Tracing mutations in a minibinder against a nuclear transport factor 2 family protein

The starting design was a helical minibinder of 72 residues, modelled against a nuclear transport factor 2 family protein from Actinomycetes. It met the target mainly through its third and fourth helices and the loop between them. All structures and binding effects described here came from computation, and only experiments could confirm them.

Target sequence: MTRAELSPTVESYFDLMDGPDPARVIDVFTVDAVVVDDGRTYRGREEILGWLSGPASEFTTTSTRISAVQHATAADVVVLLVGDFPGGRVELRHHFVQEAGGLVSGLTIGV

Starting design: MSEFAKELIKLFDEGNYDEAEKLVEKELKKDNNDIIKGMLFIVKIAKKGAPKTGGIHKYSILYYIEELEKQQ

Structure prediction before any mutation:
């Protein structure tokens, strides 16, 4: 797979989400950002922090970035998730919307 | 698609996991079915939120709906 160059902010999102303290991810978002994950909407810093600090997954999974495209103010990244959840395998699409300076104002994750 | 499945998807899309749980529990009382038990497990964990599993709870419910329909 040819690695596409993602902006530093989007790379920071994934690096921190994989780390031991995903609440640190809050700093990649604008103060009024909106995240939609699995149909749930989180608006603004407090709600997004709650999402980032949510409970551990009930499933054991591995993730692999299988595609990444960076545009001027948006990025599209597909992550393959494999694990012991029903169906065992899903490609999760991430759509990032960025403001000038690179901070994320919108993130939508889903199939 | 059954009326059960249609309503479950609607409640899930609305984030109404409390009503989704009641709906699945009612269905389980009518049909003691391992697939419906799996659905109940998914609804209970969806109520907790799971930031690293984006898309996985709804995906899992849809997977189970398909499995249940195969039994008919």
């Amino acid at each position: 797979m040819t690695r596409a160059e993602l902006s530093p902010t989007v790379e920071s999102y994934f690096d921190l989400m994989d780390g031991p303290d995903p609440a640190r991810v809050i700093d990649v978002f604008t103060v009024d950002a909106v995240v939609v994950d699995d149909g749930r909407t989180y608006r603004g810093r407090e709600e997004i922090l709650g999402w980032l600090s949510g409970p551990a997954s009930e499933f054991t999974t591995t993730s692999t970035r299988i595609s990444a495209v960076q545009h001027a103010t948006a990025a599209d990244v597909v992550v393959l998730l494999v694990g012991d959840f029903p169906g065992g395998r899903v490609e999760l699409r991430h759509h990032f919307v960025q403001e000038a300076g690179g901070l994320v104002s919108g993130l939508t994750i889903g199939v | 698609m059954s009326e059960f499945a249609k309503e479950l998807i609607k409640l899930f899309d609305e984030g109404n996991y409390d009503e989704a749980e009641k709906l699945v529990e009612k269905e389980l009382k009518k049909d003691n079915n391992d697939i419906i038990k799996g659905m109940l497990f998914i609804v209970k964990i969806a109520k907790k939120g799971a930031p690293k599993t984006g898309g996985i709870h709804k995906y899992s419910i849809l997977y189970y709906i398909e499995e249940l329909e195969k039994q008919q």

On the binder's third helix, F41, I42 and I45 gathered around target F59, while K48 formed a salt bridge with target E58. In the loop, P51 rested against target W51, L52 and G54, and K52 reached target M17. The fourth helix laid I56, Y59, S60, Y63 and Y64 along the target loop running from F85 to V90. From the second helix, Y17 hydrogen-bonded to target R40. Each mutant was made from the running best and compared with it, beginning with this design.

H57R, on the fourth helix, gave a predicted loss in binding. The histidine had only grazed target D38 and R40, and the arginine found no lasting partner, despite the nearby aspartate. A backbone hydrogen bond appeared between binder G54 and target D37, but those from binder A46 to target R40 and binder K58 to target D38 disappeared.

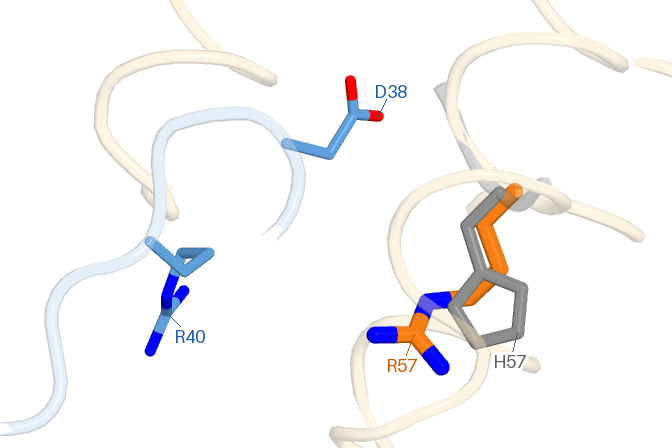
H57R is shown with the old side chain in gray, the new one in orange, and target D38 and R40 in blue. Throughout, dashed lines are the polar contacts of just the one model drawn; a bond that most other predictions lack is treated as absent in the text.

The loop mutant A50W/G54Y/G55N came out as a predicted loss. The tryptophan hardly engaged target P55, whereas the tyrosine reached target L81, L92, H94 and I109, and the asparagine met target D38. However, the binder shifted, and its F41 and I45 lost contact with target F59. The new contacts may have come at the expense of established ones, though no single mutation could be blamed.

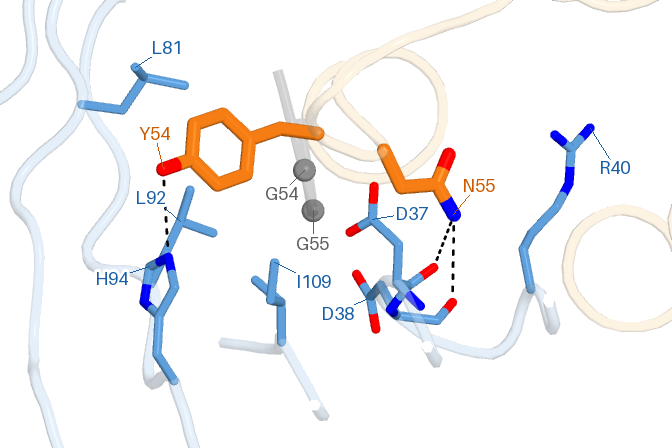
G54Y and G55N are shown among target D37, D38, R40, L81, L92, H94 and I109.

For Y64H, on the fourth helix, the prediction was a loss. Both rings lay against target P86, so the contacts did not explain the difference. Aromatic faces often stack well on proline, and the smaller, more polar histidine may have done so less effectively.

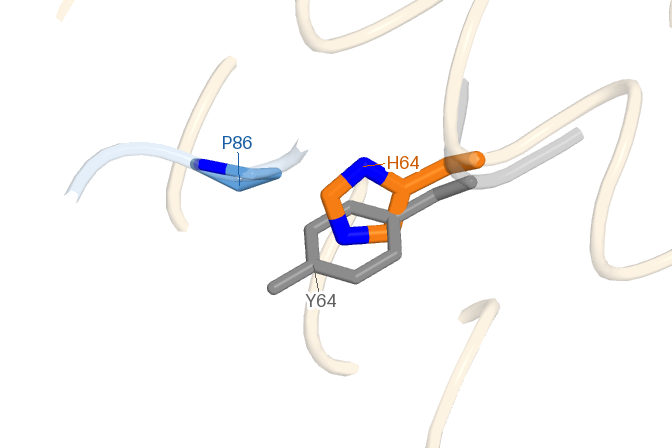
Y64H is shown beside target P86.

G55Y led to a predicted loss. This loop glycine had sat at the edge of target D37, D38, L92 and V111, and tyrosine made firmer contact with D38 and V111. Meanwhile, hydrogen bonds from binder A46 to target R40 and binder K52 to target M17 vanished, suggesting that making room for the ring disturbed the surrounding fit.

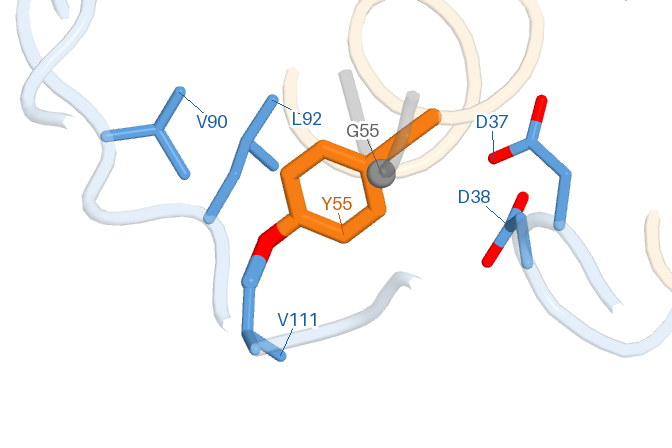
G55Y is shown with target D37, D38, V90, L92 and V111.

Removing a methyl group from the loop with A50G brought a predicted loss. Alanine had brushed target P55, and glycine made only glancing contacts there and nearby. Binder P51 gained contact with target M17, but binder K58 lost its backbone bond to target D38. A more flexible loop may have been costlier to hold in place.

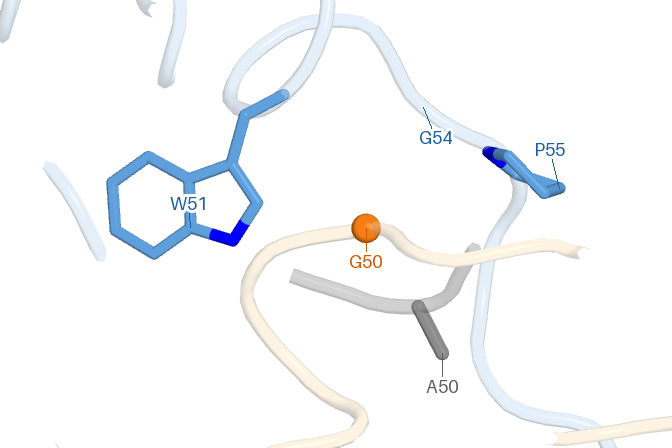
A50G is shown near target W51, G54 and P55.

K58F, on the fourth helix, left predicted binding about the same and was not kept. Either residue bonded to target D38 through the backbone, which probably explained the tolerance for such a different side chain. The hydrogen bond from binder K52 to target M17 dropped out with no evident net cost.

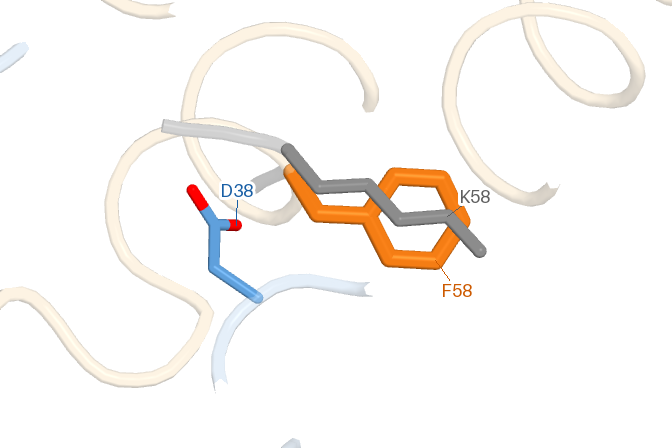
K58F is shown next to target D38.

On the second helix, Y17E produced a predicted loss. Tyrosine had both lain against target R40 and hydrogen-bonded to it, and glutamate replaced this arrangement with a salt bridge. A ring can cover part of an arginine, whereas an exposed charge pair competes with water, so the salt bridge may have been a poor exchange.

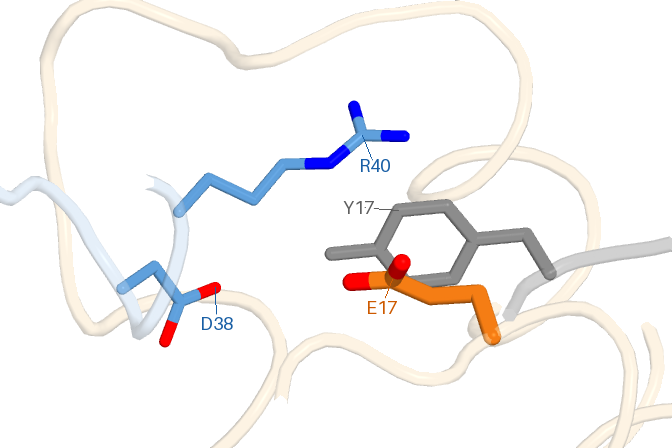
Y17E is shown with target D38 and R40.

S60F registered a predicted loss. The serine on the fourth helix had touched target P86, and phenylalanine extended to target F59 and F85 as well. Binder I56, however, lost its contact with target F85. The large ring seemed to compete for a surface that a neighbor already served.

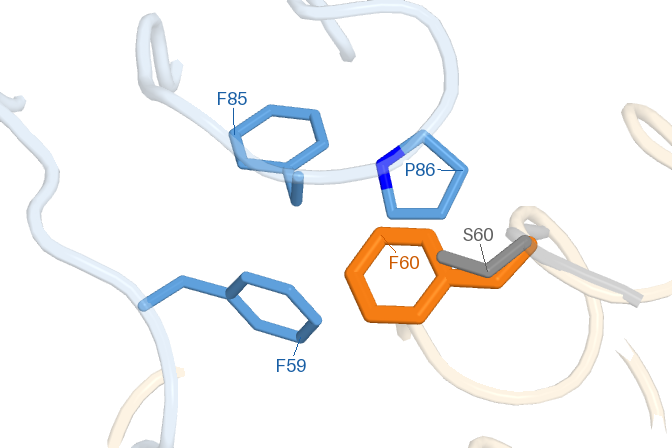
S60F is shown among target F59, F85 and P86.

With K52H in the loop, a loss was predicted. Histidine stayed against target M17 but lacked the lysine's hydrogen bond to that residue's backbone. The shorter, stiffer side chain may have fitted less well, although K58F had suggested that the bond itself was dispensable.

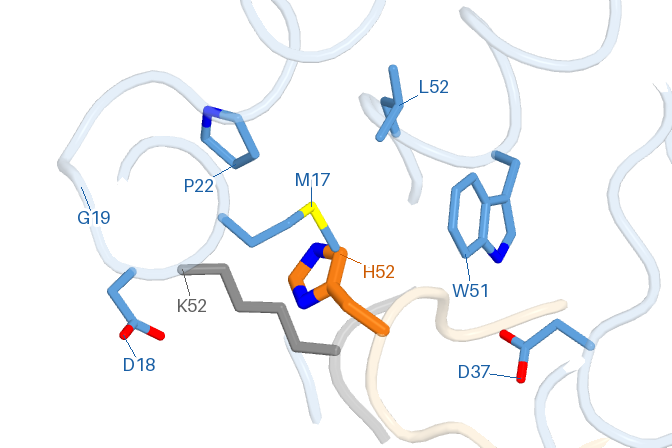
K52H is shown with surrounding target residues, including M17, D18, W51 and L52.

Y63R, on the fourth helix, caused a large predicted loss. Arginine still reached target P86 and G87, but binder I42 parted from target P86, and the salt bridge between binder K48 and target E58 broke. The tyrosine ring probably helped seat both helices in a way that a flexible, charged chain could not.

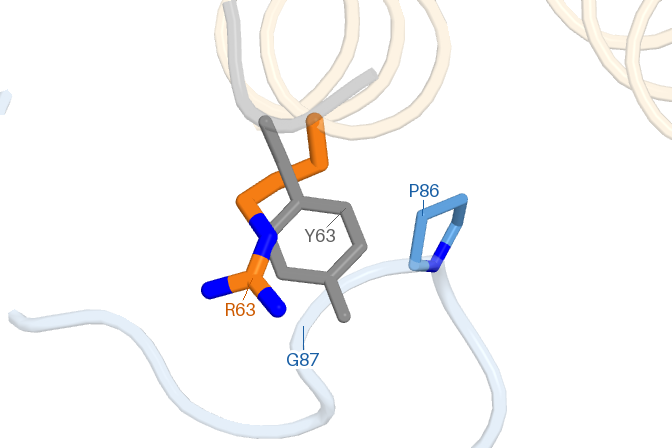
Y63R is shown beside target P86 and G87.

A46G/P51E/Y64H, spanning the third helix, loop and fourth helix, resulted in a large predicted loss. The mutant could not be placed reliably on the target, so its contacts were unknown. Glycine can weaken a helix, glutamate put a charge where proline had met hydrophobic target W51 and L52, and Y64H had already been unfavorable alone. Any of these could have contributed.

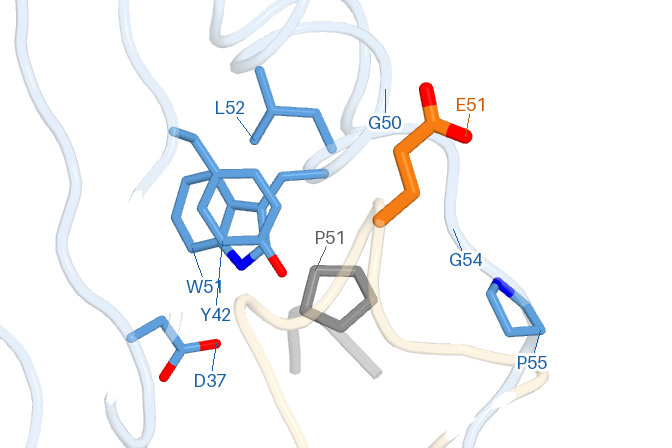
P51E is shown laid onto the earlier design's pose, near target Y42, W51, L52 and G54.

Y17H yielded a predicted gain and became the running best. Like tyrosine, histidine lay against target R40 and hydrogen-bonded to it, so the contacts offered no clear reason for the improvement. Taken with Y17E, the result suggested that a polar ring suited this site better than a negative charge, with the smaller ring perhaps fitting more easily.

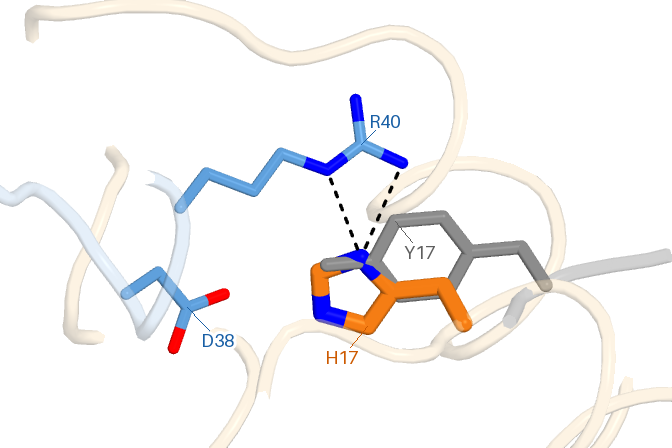
Y17H is shown with target D38 and R40.

K52T, added to the design carrying Y17H, was a predicted loss. Lysine had rested on target M17 and bonded to its backbone, while threonine only skimmed target M17 and L81. In this version of the loop, the short side chain apparently gave up one attachment without finding another.

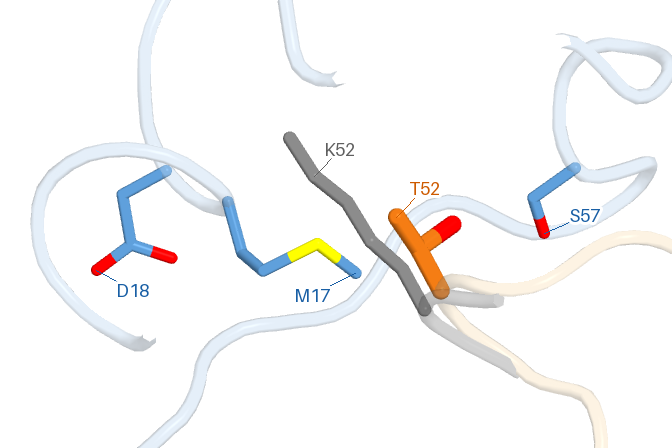
K52T is shown near target M17, D18 and S57.

The combination K52T/G54S/Y59V delivered a predicted gain, and all three mutations joined Y17H in the running best. This time T52 hydrogen-bonded to the backbone of target P55. Binder S54 bonded to target D37 and touched target L92, where glycine had offered little. On the fourth helix, V59 retained only target V90 from the tyrosine's broad footprint.

Elsewhere, binder A50 settled against target G54 and P55, and binder G55 gained a backbone bond to target D38, although the contacts from binder F41 to target F59 and binder K48 to target E58 were lost. Since K52T alone had been unfavorable, its effect probably depended on its companions, perhaps through a reseating of the loop. The gain could be credited only to the set.

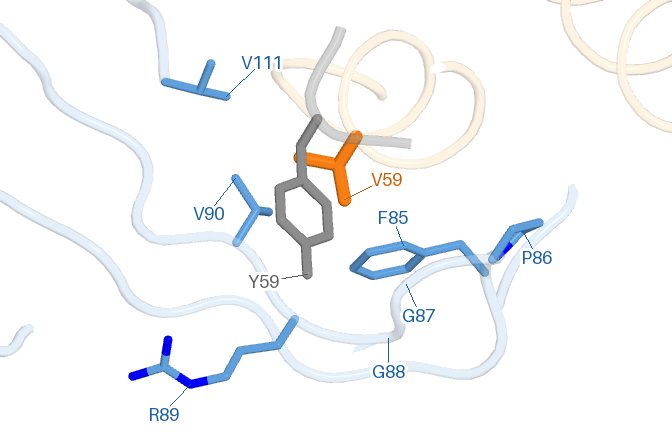
Y59V is shown along target F85 through V90, together with target V111.

K47W, on the third helix, ended in a predicted loss. Lysine had made marginal contact with target R40, and tryptophan made no consistent contact at all. The interface gave little explanation, but a large hydrophobic group without a partner was unlikely to help.

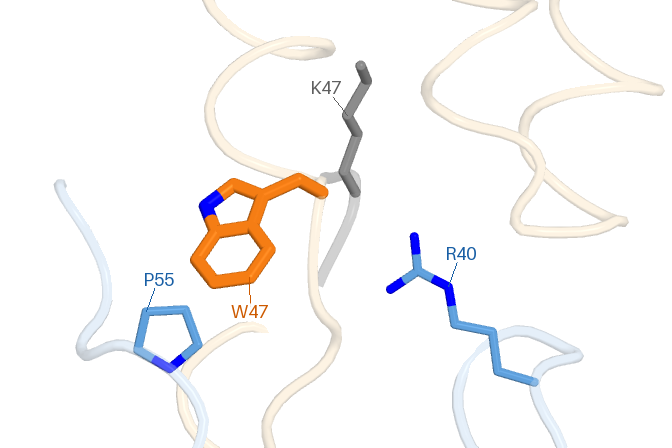
K47W is shown with target R40 and P55.

For H57I, on the fourth helix, a gain was predicted, and the mutation was carried forward. Histidine had no stable partner in the running best, whereas isoleucine rested against target D38. Binder T52 also gained target A56 and S57, and binder V59 gained target G87, while some contacts lapsed, including the hydrogen bond from binder H17 to target R40. Set beside H57R, this suggested that a compact shape mattered more here than a charge complementary to the aspartate.

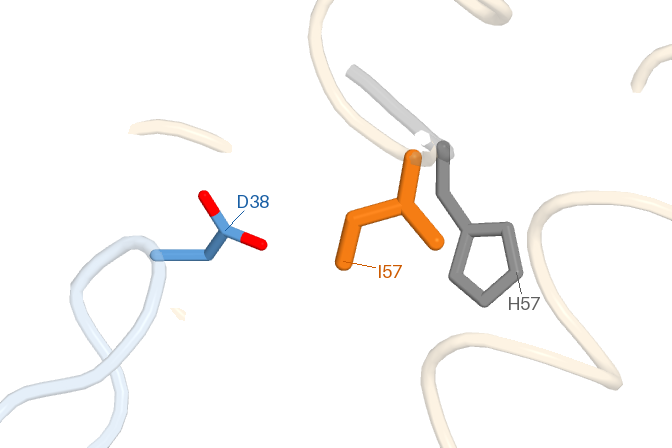
H57I is shown next to target D38.

G15E/I42T/K48S incurred a large predicted loss. The glutamate, in the loop before the second helix, reached target G39 and R40, and S48 preserved the lysine's contact with target P55. On the third helix, though, T42 no longer held target P86, and binder I45 and K47 lost contacts with target E58 and R40, respectively. Making position 42 smaller and more polar was a plausible cause, but it was never tested alone.

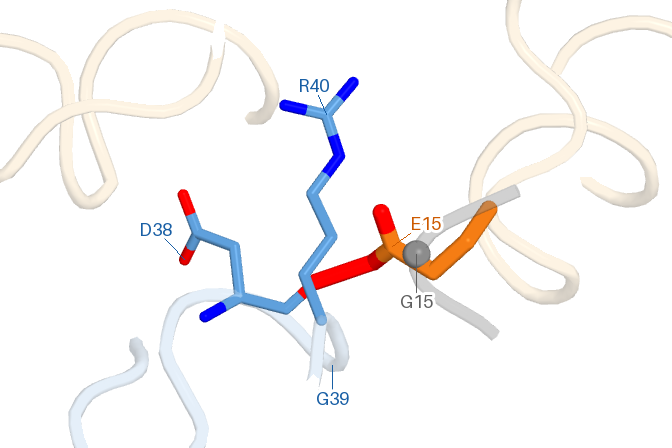
G15E is shown near target D38, G39 and R40.

F41L, on the third helix, made no appreciable difference to predicted binding, and the running best stood. Phenylalanine had by then been lying against target E58, while leucine had no persistent contact. The ring therefore seemed to contribute little in this pose.

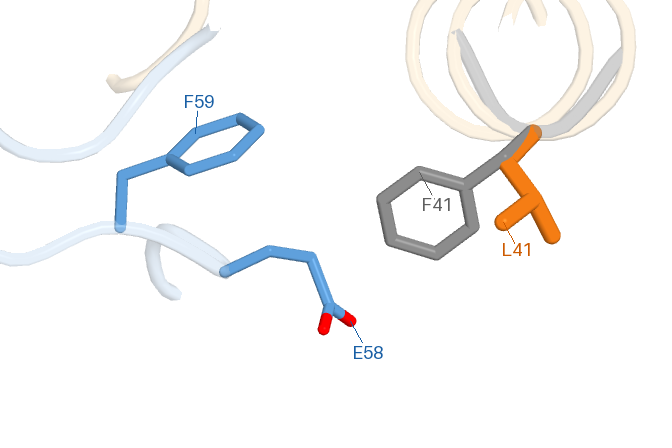
F41L is shown with target E58 and F59.

I56F, at the start of the fourth helix, gave a predicted loss. Isoleucine had nestled among target F59, L81 and F85. Phenylalanine kept the aromatic partners but lost L81, and renewed contact between binder F41 and target F59 did not compensate. This hydrophobic patch appeared to suit a branched side chain better than a larger, flat one.

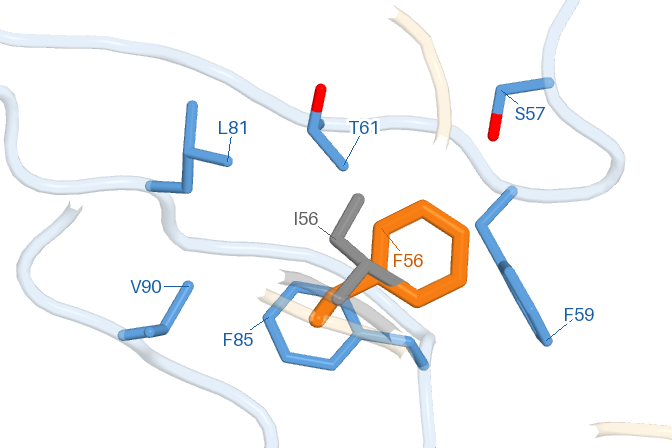
I56F is shown among target S57, F59, T61, L81, F85 and V90.

The overall best design carried Y17H/K52T/G54S/H57I/Y59V. It showed a large predicted gain over the start, and its interface was modelled with confidence.

Final design: MSEFAKELIKLFDEGNHDEAEKLVEKELKKDNNDIIKGMLFIVKIAKKGAPTTSGIIKVSILYYIEELEKQQ

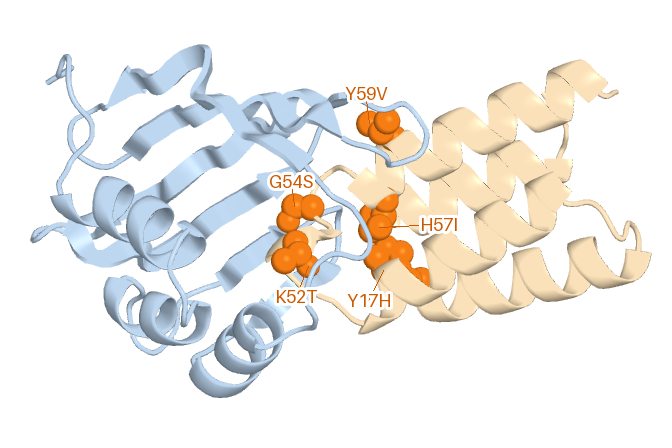
The final complex is shown with the target in pale blue, the binder in pale orange, and the side chains that differ from the start as orange spheres.

For this target, the predictions favored a closely fitted hydrophobic surface over target F59, L81, F85 and P86. Branched side chains supplied it at binder I42, I45 and I56, with a small residue at 60 and tyrosines at 63 and 64 against target P86. Alongside that surface, they favored a small polar ring at binder 17 against target R40 and a compact aliphatic side chain at binder 57 against target D38. The preferred loop kept A50, G55 and P51, the proline resting on target M17, W51 and L52. Its short hydroxyl side chains at 52 and 54, introduced together with V59, bonded to the backbone of target P55 and to target D37.

Binder positions 41 and 58 tolerated the substitutions tried. The predictions argued against new aromatic bulk at binder 47, 55, 56 and 60, and against trading the rings at 17, 57 or 63 for charged side chains, even where the target offered an opposite charge nearby.